Interviewer: How does a binder cover a hydrophobic patch of strands bordered by charged, polar loops? That is the problem at this site on the toxin YoeB from Bacteroidota.

The target is: MAKQIVWSARAHTDRKHILEYWANRNRSKTYSRKLNRLFNEAVQLVAIHPKIGKKTSKEHTRIKIVRDYFVIYEETESEIHILTIWNSHQDPENLEWEF

The starting minibinder is: DDDDGGEEMSEDDQRMAAIIFHLLMRLFGPKKMNQLVASLAKSGFHRQAKFFAEGIKQGNPSDAEVMAALKKHRVRNYDKLMRNVKEWIRQ

Predicted structure:
């Protein structure tokens, strides 16, 4: 029933940068760890319910909101590919999502 | 529409609103963006609906054109704009 989660290199980097940003800004890992748990919970929910995210203009690609972040993912027959995590406070030039 | 603060968005918030507009157009395209417009209008957020409708009509407006549309349509609360966008995405 649950599809396997596969993190792209880009999404892995995005996640790392987001968590580092909050740890540095707050001088504490408390919120960073909470946000990481929220990302994990969201992707596990998507693994069970792949169509829970909102359809985008790109085939099989959907978006799930986690706090102020857009988690963009693609569904295949057996896998969920986490393509990127976009932050509403990021420079739009980091918005190059390639699949 | 809600204009509780009365003050214009900060320049940073205006720039972020332009960024959000371009992101949404890239993610959803004009057809789905018109669904956002309809959802905002139905919920009583008419200023926001007009703001997005103008941007969609323009196609690929510059950041300056998006920021001018925020002022023209008196969209002044970035947090509320983002809350409404996120709510629509969750539908």
């Amino acid at each position: 029933m649950a599809k396997q989660i596969v993190w792209s290199a880009r999404a892995h980097t995005d996640r790392k940068h987001i968590l580092e940003y909050w740890a540095n800004r707050n001088r504490s890992k408390t919120y960073s760890r909470k946000l990481n748990r929220l990302f994990n919970e969201a992707v596990q929910l998507v693994a069970i319910h792949p169509k829970i995210g909102k359809k985008t203009s790109k085939e099989h690609t959907r978006i799930k909101i986690v706090r102020d972040y857009f988690v963009i993912y693609e569904e295949t027959e057996s896998e969920i590919h986490i393509l990127t995590i976009w932050n509403s406070h990021q420079d739009p030039e980091n918005l190059e999502w390639e699949f | 529409d809600d204009d509780d603060g009365g003050e214009e968005m900060s320049e940073d918030d205006q720039r972020m609103a332009a960024i959000i507009f371009h992101l949404l157009m890239r993610l959803f395209g004009p057809k789905k963006m018109n669904q956002l417009v309809a959802s905002l209008a139905k919920s009583g957020f008419h200023r926001q609906a007009k703001f997005f409708a103008e941007g969609i009509k323009q196609g690929n407006p510059s950041d300056a054109e998006v920021m001018a549309a925020l002022k023209k349509h008196r969209v002044r609360n970035y947090d509320k704009l983002m809350r409404n966008v996120k709510e629509w995405i969750r539908q």

Designer: Binder helices 1 and 5 supply most of the contacts. Each round edits the parent, the best design so far. All structures and outcomes here are computed predictions, assessed at the interface, rather than measurements.

Interviewer: What does F28D do?

Designer: Phe28, on helix 1, rests against target Lys54, Lys55, Thr56 and Ile63. With aspartate, predicted affinity is far lower. No reliable pose emerges, probably because a carboxylate cannot replace the ring's nonpolar packing.

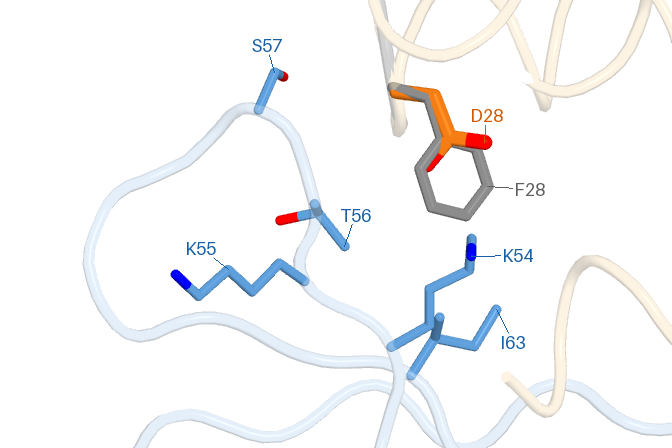
F28D beside Lys54, Thr56 and Ile63, with the old side chain gray, the new orange and target residues blue. These views use one predicted model apiece and draw its polar contacts as dashes; the text counts only contacts that most of the models share.

Interviewer: And M16V/R90P?

Designer: Met16, on helix 1, meets target Ser88 and His89; Arg90, on helix 5, meets target Ile65. The pair is predicted to be strongly deleterious, leaving the pose uncertain. Valine's shorter reach or proline's disruption of the helix could be responsible.

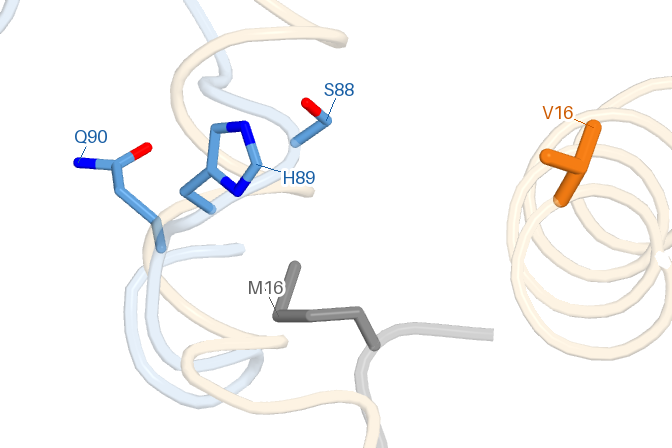
M16V overlaid on the parent's pose near target Ser88 and His89.

Interviewer: What about I20A?

Designer: Ile20, on helix 1, touches target Trp86 and Ser88. Predicted affinity is much higher, making this the parent. Ala20 keeps the Trp86 contact, while binder Tyr78 reaches target Ser88, Asp79 hydrogen-bonds to target His89, and Met82 meets target Trp86. Removing the branched side chain may let helix 5 settle closer.

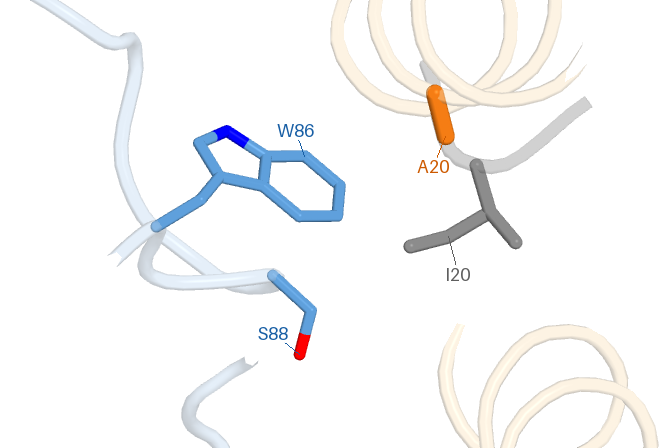
I20A beside target Trp86 and Ser88.

Interviewer: How does I19L fare?

Designer: Ile19, on helix 1, lies against target Pro92. Leucine is predicted to be highly deleterious and yields no dependable pose. Perhaps branching farther from the backbone fits poorly against this loop.

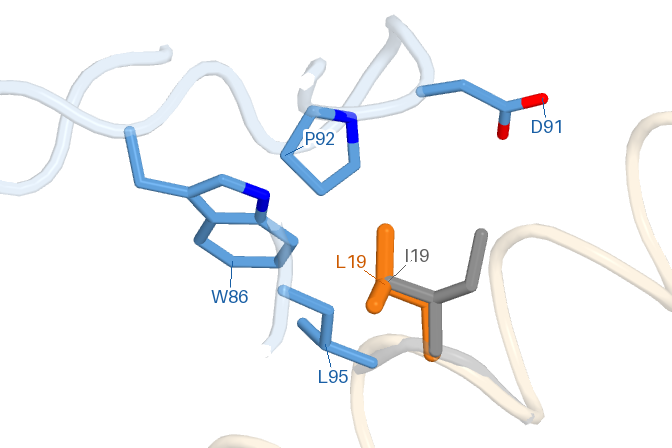
I19L overlaid on the parent's pose near target Pro92 and Leu95.

Interviewer: And F28V?

Designer: The parent's Phe28 touches target Lys54, Thr56 and Ile63. Predicted affinity is far lower, with the placement uncertain. Valine is nonpolar but probably too short to fill the space.

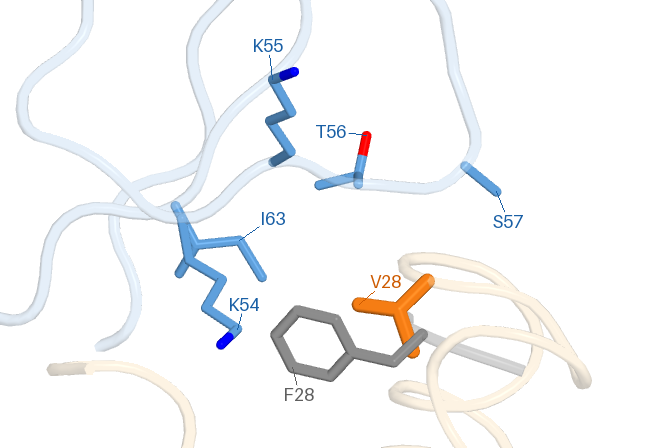
F28V beside target Lys54, Thr56 and Ile63.

Interviewer: What about F28W?

Designer: This enlarges the ring making those same contacts, and is predicted to be strongly deleterious. No clear pose forms, suggesting that shape matters as well as aromatic character.

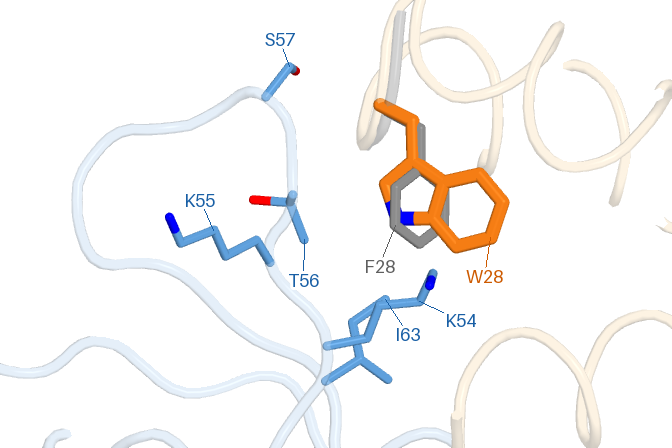
F28W overlaid on the parent's pose near target Lys54, Thr56 and Ile63.

Interviewer: What happens with L23D/L27K?

Designer: On helix 1, Leu23 touches target Trp86, while Leu27 nestles among target Thr56, Ile63, Ile72 and Phe99, its backbone hydrogen-bonding to Ser57. Predicted affinity is much lower, without a trustworthy pose. Burying either charge is probably costly.

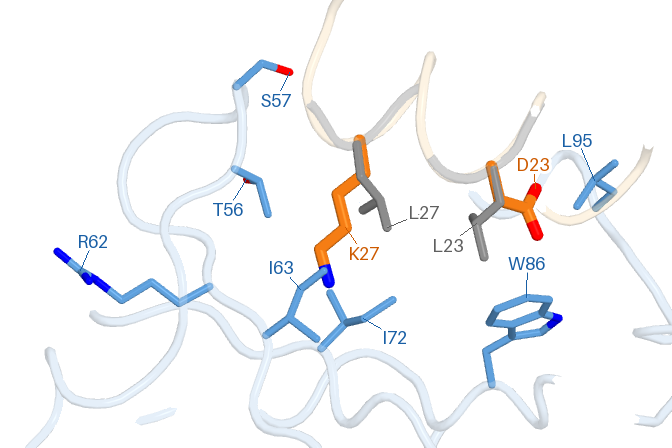
L23D/L27K overlaid on the parent's pose near target Ile63, Ile72 and Trp86.

Interviewer: And Q91E?

Designer: Gln91, at the binder's tail, only grazes target Lys54. The edit is predicted to be neutral and is not kept. Glu91 has no lasting partner, which may explain the indifference, although binder Leu23 gains target Trp97 and binder Met82 gains target Ser88.

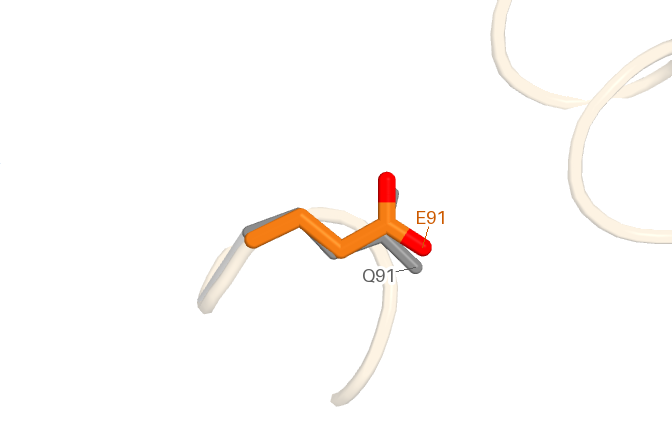
Q91E, with no target residue close enough to draw.

Interviewer: How about L27H/K86I?

Designer: Leu27 occupies that nonpolar cluster; Lys86, on helix 5, lies across target Ile65 and Phe70 and forms a salt bridge with Asp68. Together the edits are predicted to be severely deleterious. The pose is unresolved, possibly because histidine is too polar, the salt bridge is removed, or both.

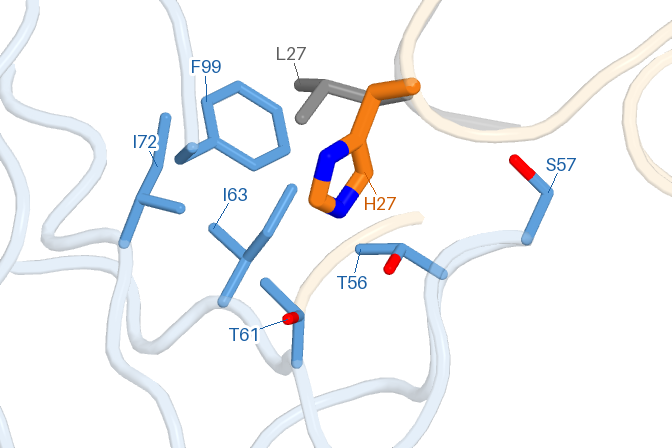
L27H overlaid on the parent's pose near target Ile63, Ile72 and Phe99.

Interviewer: What does V85W do?

Designer: Val85, on helix 5, just brushes target Phe70. With tryptophan, predicted affinity is far lower. There is no convincing pose, so that light contact may not mean there is room for a large ring.

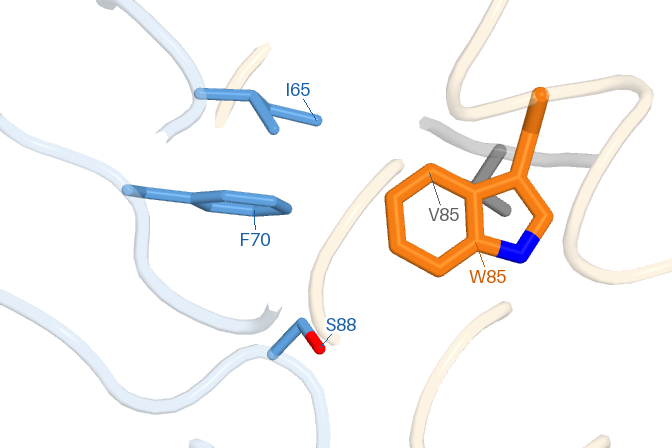
V85W beside target Ile65, Phe70 and Ser88.

Interviewer: And K32A/D79L?

Designer: Lys32, on helix 2, leans on target Lys55; Asp79, on helix 5, hydrogen-bonds to target His89. Predicted affinity is lower. Ala32 loses steady contact, and Leu79 touches His89 without the bond. Binder Tyr78 and Ile89 also lose target Ser88 and Ile63, respectively. Either edit could be loosening the interface.

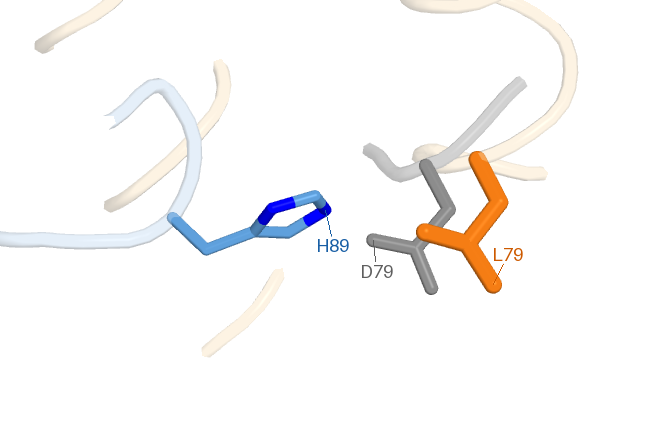
D79L beside target His89.

Interviewer: What about L23A/I89F?

Designer: Leu23 meets target Trp86, and Ile89, on helix 5, fits among target Lys54, Ile63, Ile65 and Phe70. The combination is predicted to be strongly deleterious. With no reliable pose, a gap at 23 and crowding at 89 are both plausible.

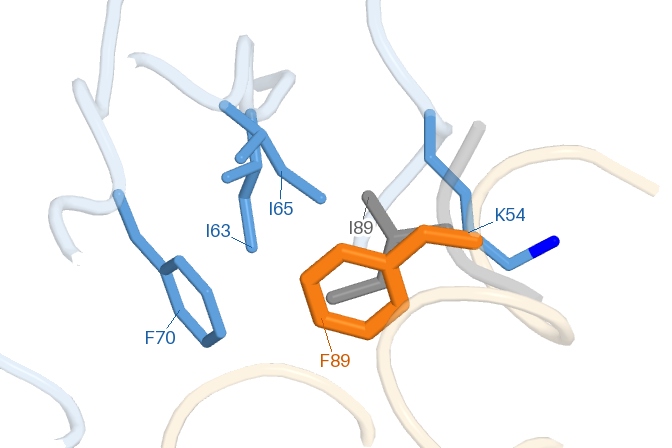
I89F beside target Ile63, Ile65 and Phe70.

Interviewer: How does A20W compare?

Designer: Ala20 touches only target Trp86. Predicted affinity is lower with tryptophan, even though it also reaches target Phe70, Ser88 and Leu95 and further contacts appear nearby. Binder Met16, Leu27 and Lys32 lose target His89, Ile72 and Lys55, respectively, suggesting that the ring shifts the binder's seating.

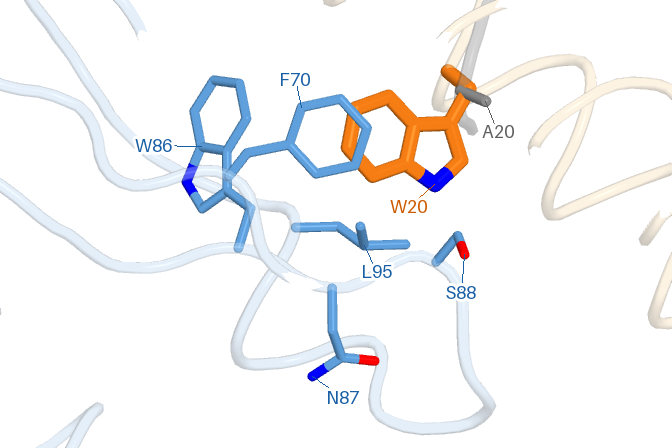
A20W beside target Phe70, Trp86, Ser88 and Leu95.

Interviewer: And Q48R?

Designer: Gln48, on helix 3, makes no persistent contact with the target. Arginine is nevertheless predicted to be highly deleterious, and the pose becomes uncertain. The contacts do not explain this.

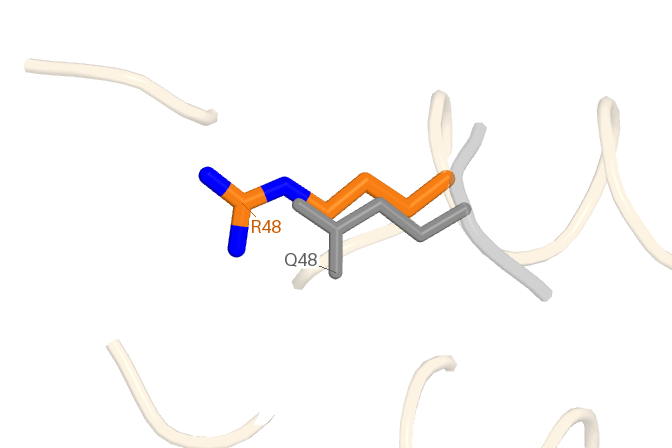
Q48R overlaid on the parent's pose, with no target residue close enough to draw.

Interviewer: What comes of L24D/K32Y?

Designer: Leu24, on helix 1, skims target Phe70, and Lys32 meets target Lys55. Predicted affinity is much lower, with no settled placement. Aspartate may be unwelcome beside the hydrophobic patch, but tyrosine's effect cannot be separated out.

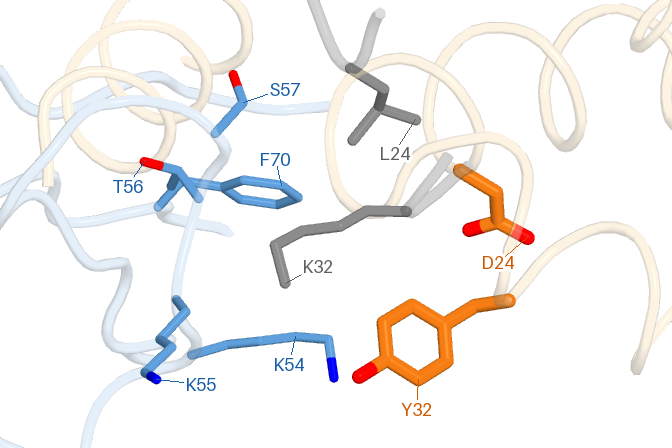
L24D/K32Y overlaid on the parent's pose near target Lys55 and Phe70.

Interviewer: And K86R?

Designer: Lys86 spans target Ile65 and Phe70 and pairs with Asp68. Arginine is predicted to be beneficial and joins Ala20 in the parent. It keeps those contacts, presses against Asp68 and hydrogen-bonds to target Ser88, while binder Arg90 bonds to the backbone of target Arg67. Its broader charged group probably suits this polar rim.

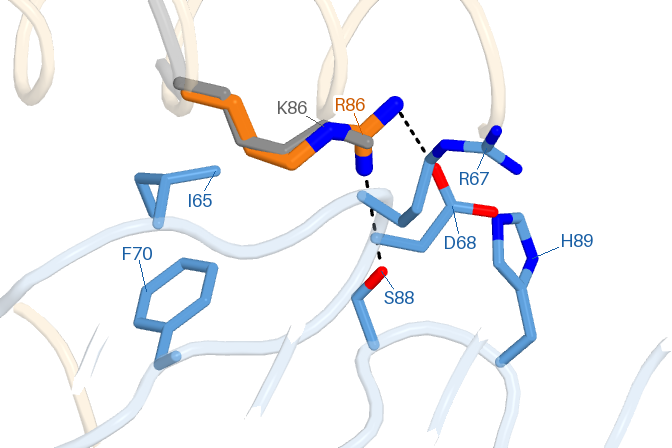
K86R beside target Ile65, Asp68, Phe70 and Ser88.

Interviewer: What about I19V/F28I?

Designer: Ile19 now touches target Pro92 and Leu95; Phe28 still meets target Lys54, Thr56 and Ile63. For this pair, predicted affinity is far lower. Val19 retains only Pro92, Ile28 makes only glancing contacts, and binder Lys32 loses target Thr56. The other edits at 28 point to the missing ring, though valine may contribute.

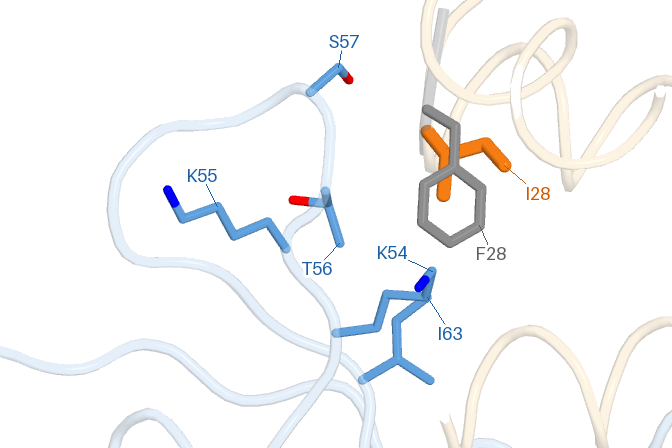
F28I beside target Lys54, Thr56 and Ile63.

Interviewer: And D12L/I19A?

Designer: On helix 1, Asp12 has no steady target partner, while Ile19 meets target Pro92 and Leu95. Predicted affinity is higher, and both edits are kept. Leu12 reaches target Asp91, Ala19 retains Pro92, and binder Arg15 gains Pro92 plus salt bridges to target Asp91 and Glu93. Binder Arg86 loses target Phe70 and Ser88, and Arg90 loses its bond to target Arg67. Less negative charge, less bulk, or both may let the helix approach the acidic loop.

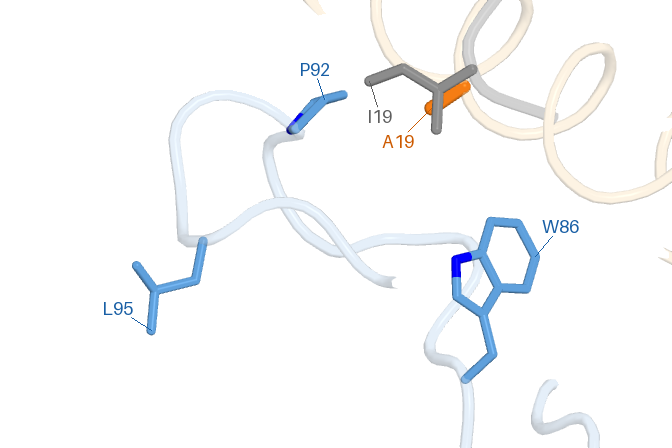
I19A beside target Trp86, Pro92 and Leu95.

Interviewer: Which design is best overall?

Designer: The one carrying D12L/I19A/I20A/K86R, with a confidently modelled interface and much higher predicted affinity than the start.

Its sequence is: DDDDGGEEMSELDQRMAAAAFHLLMRLFGPKKMNQLVASLAKSGFHRQAKFFAEGIKQGNPSDAEVMAALKKHRVRNYDKLMRNVREWIRQ

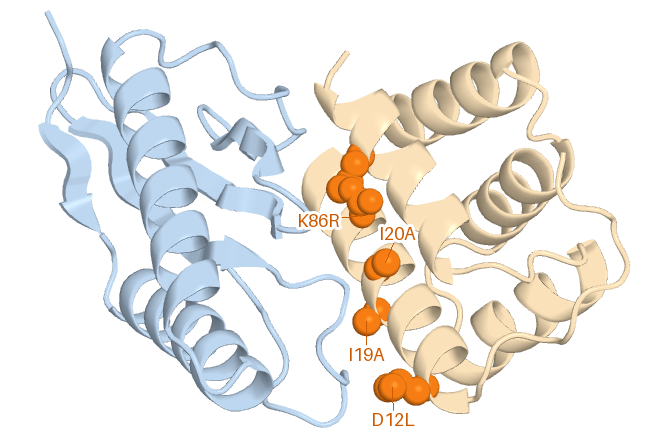
The final complex, with the target pale blue, the binder pale orange and side chains that differ from the start as orange spheres.

Interviewer: What does this target want from a binder?

Designer: The predictions favor a closely fitted nonpolar center: binder Leu23 against target Trp86, and binder Leu27, Phe28 and Ile89 around target Ile63. The case for Phe28 is clearest, since the others change only in pairs. At binder position 20, alanine is preferred to isoleucine or tryptophan.

Around the rim, they favor complementary polar groups: binder Arg86 at target Asp68, binder Asp79 at target His89, and binder Arg15 at target Asp91 and Glu93, with the binder's Leu12 and Ala19 supported only as a pair.

They argue against charges in the nonpolar center, replacing Phe28, leucine at 19, tryptophan at 85, arginine at 48 and possibly proline in helix 5. Extra contacts alone do not ensure higher predicted affinity.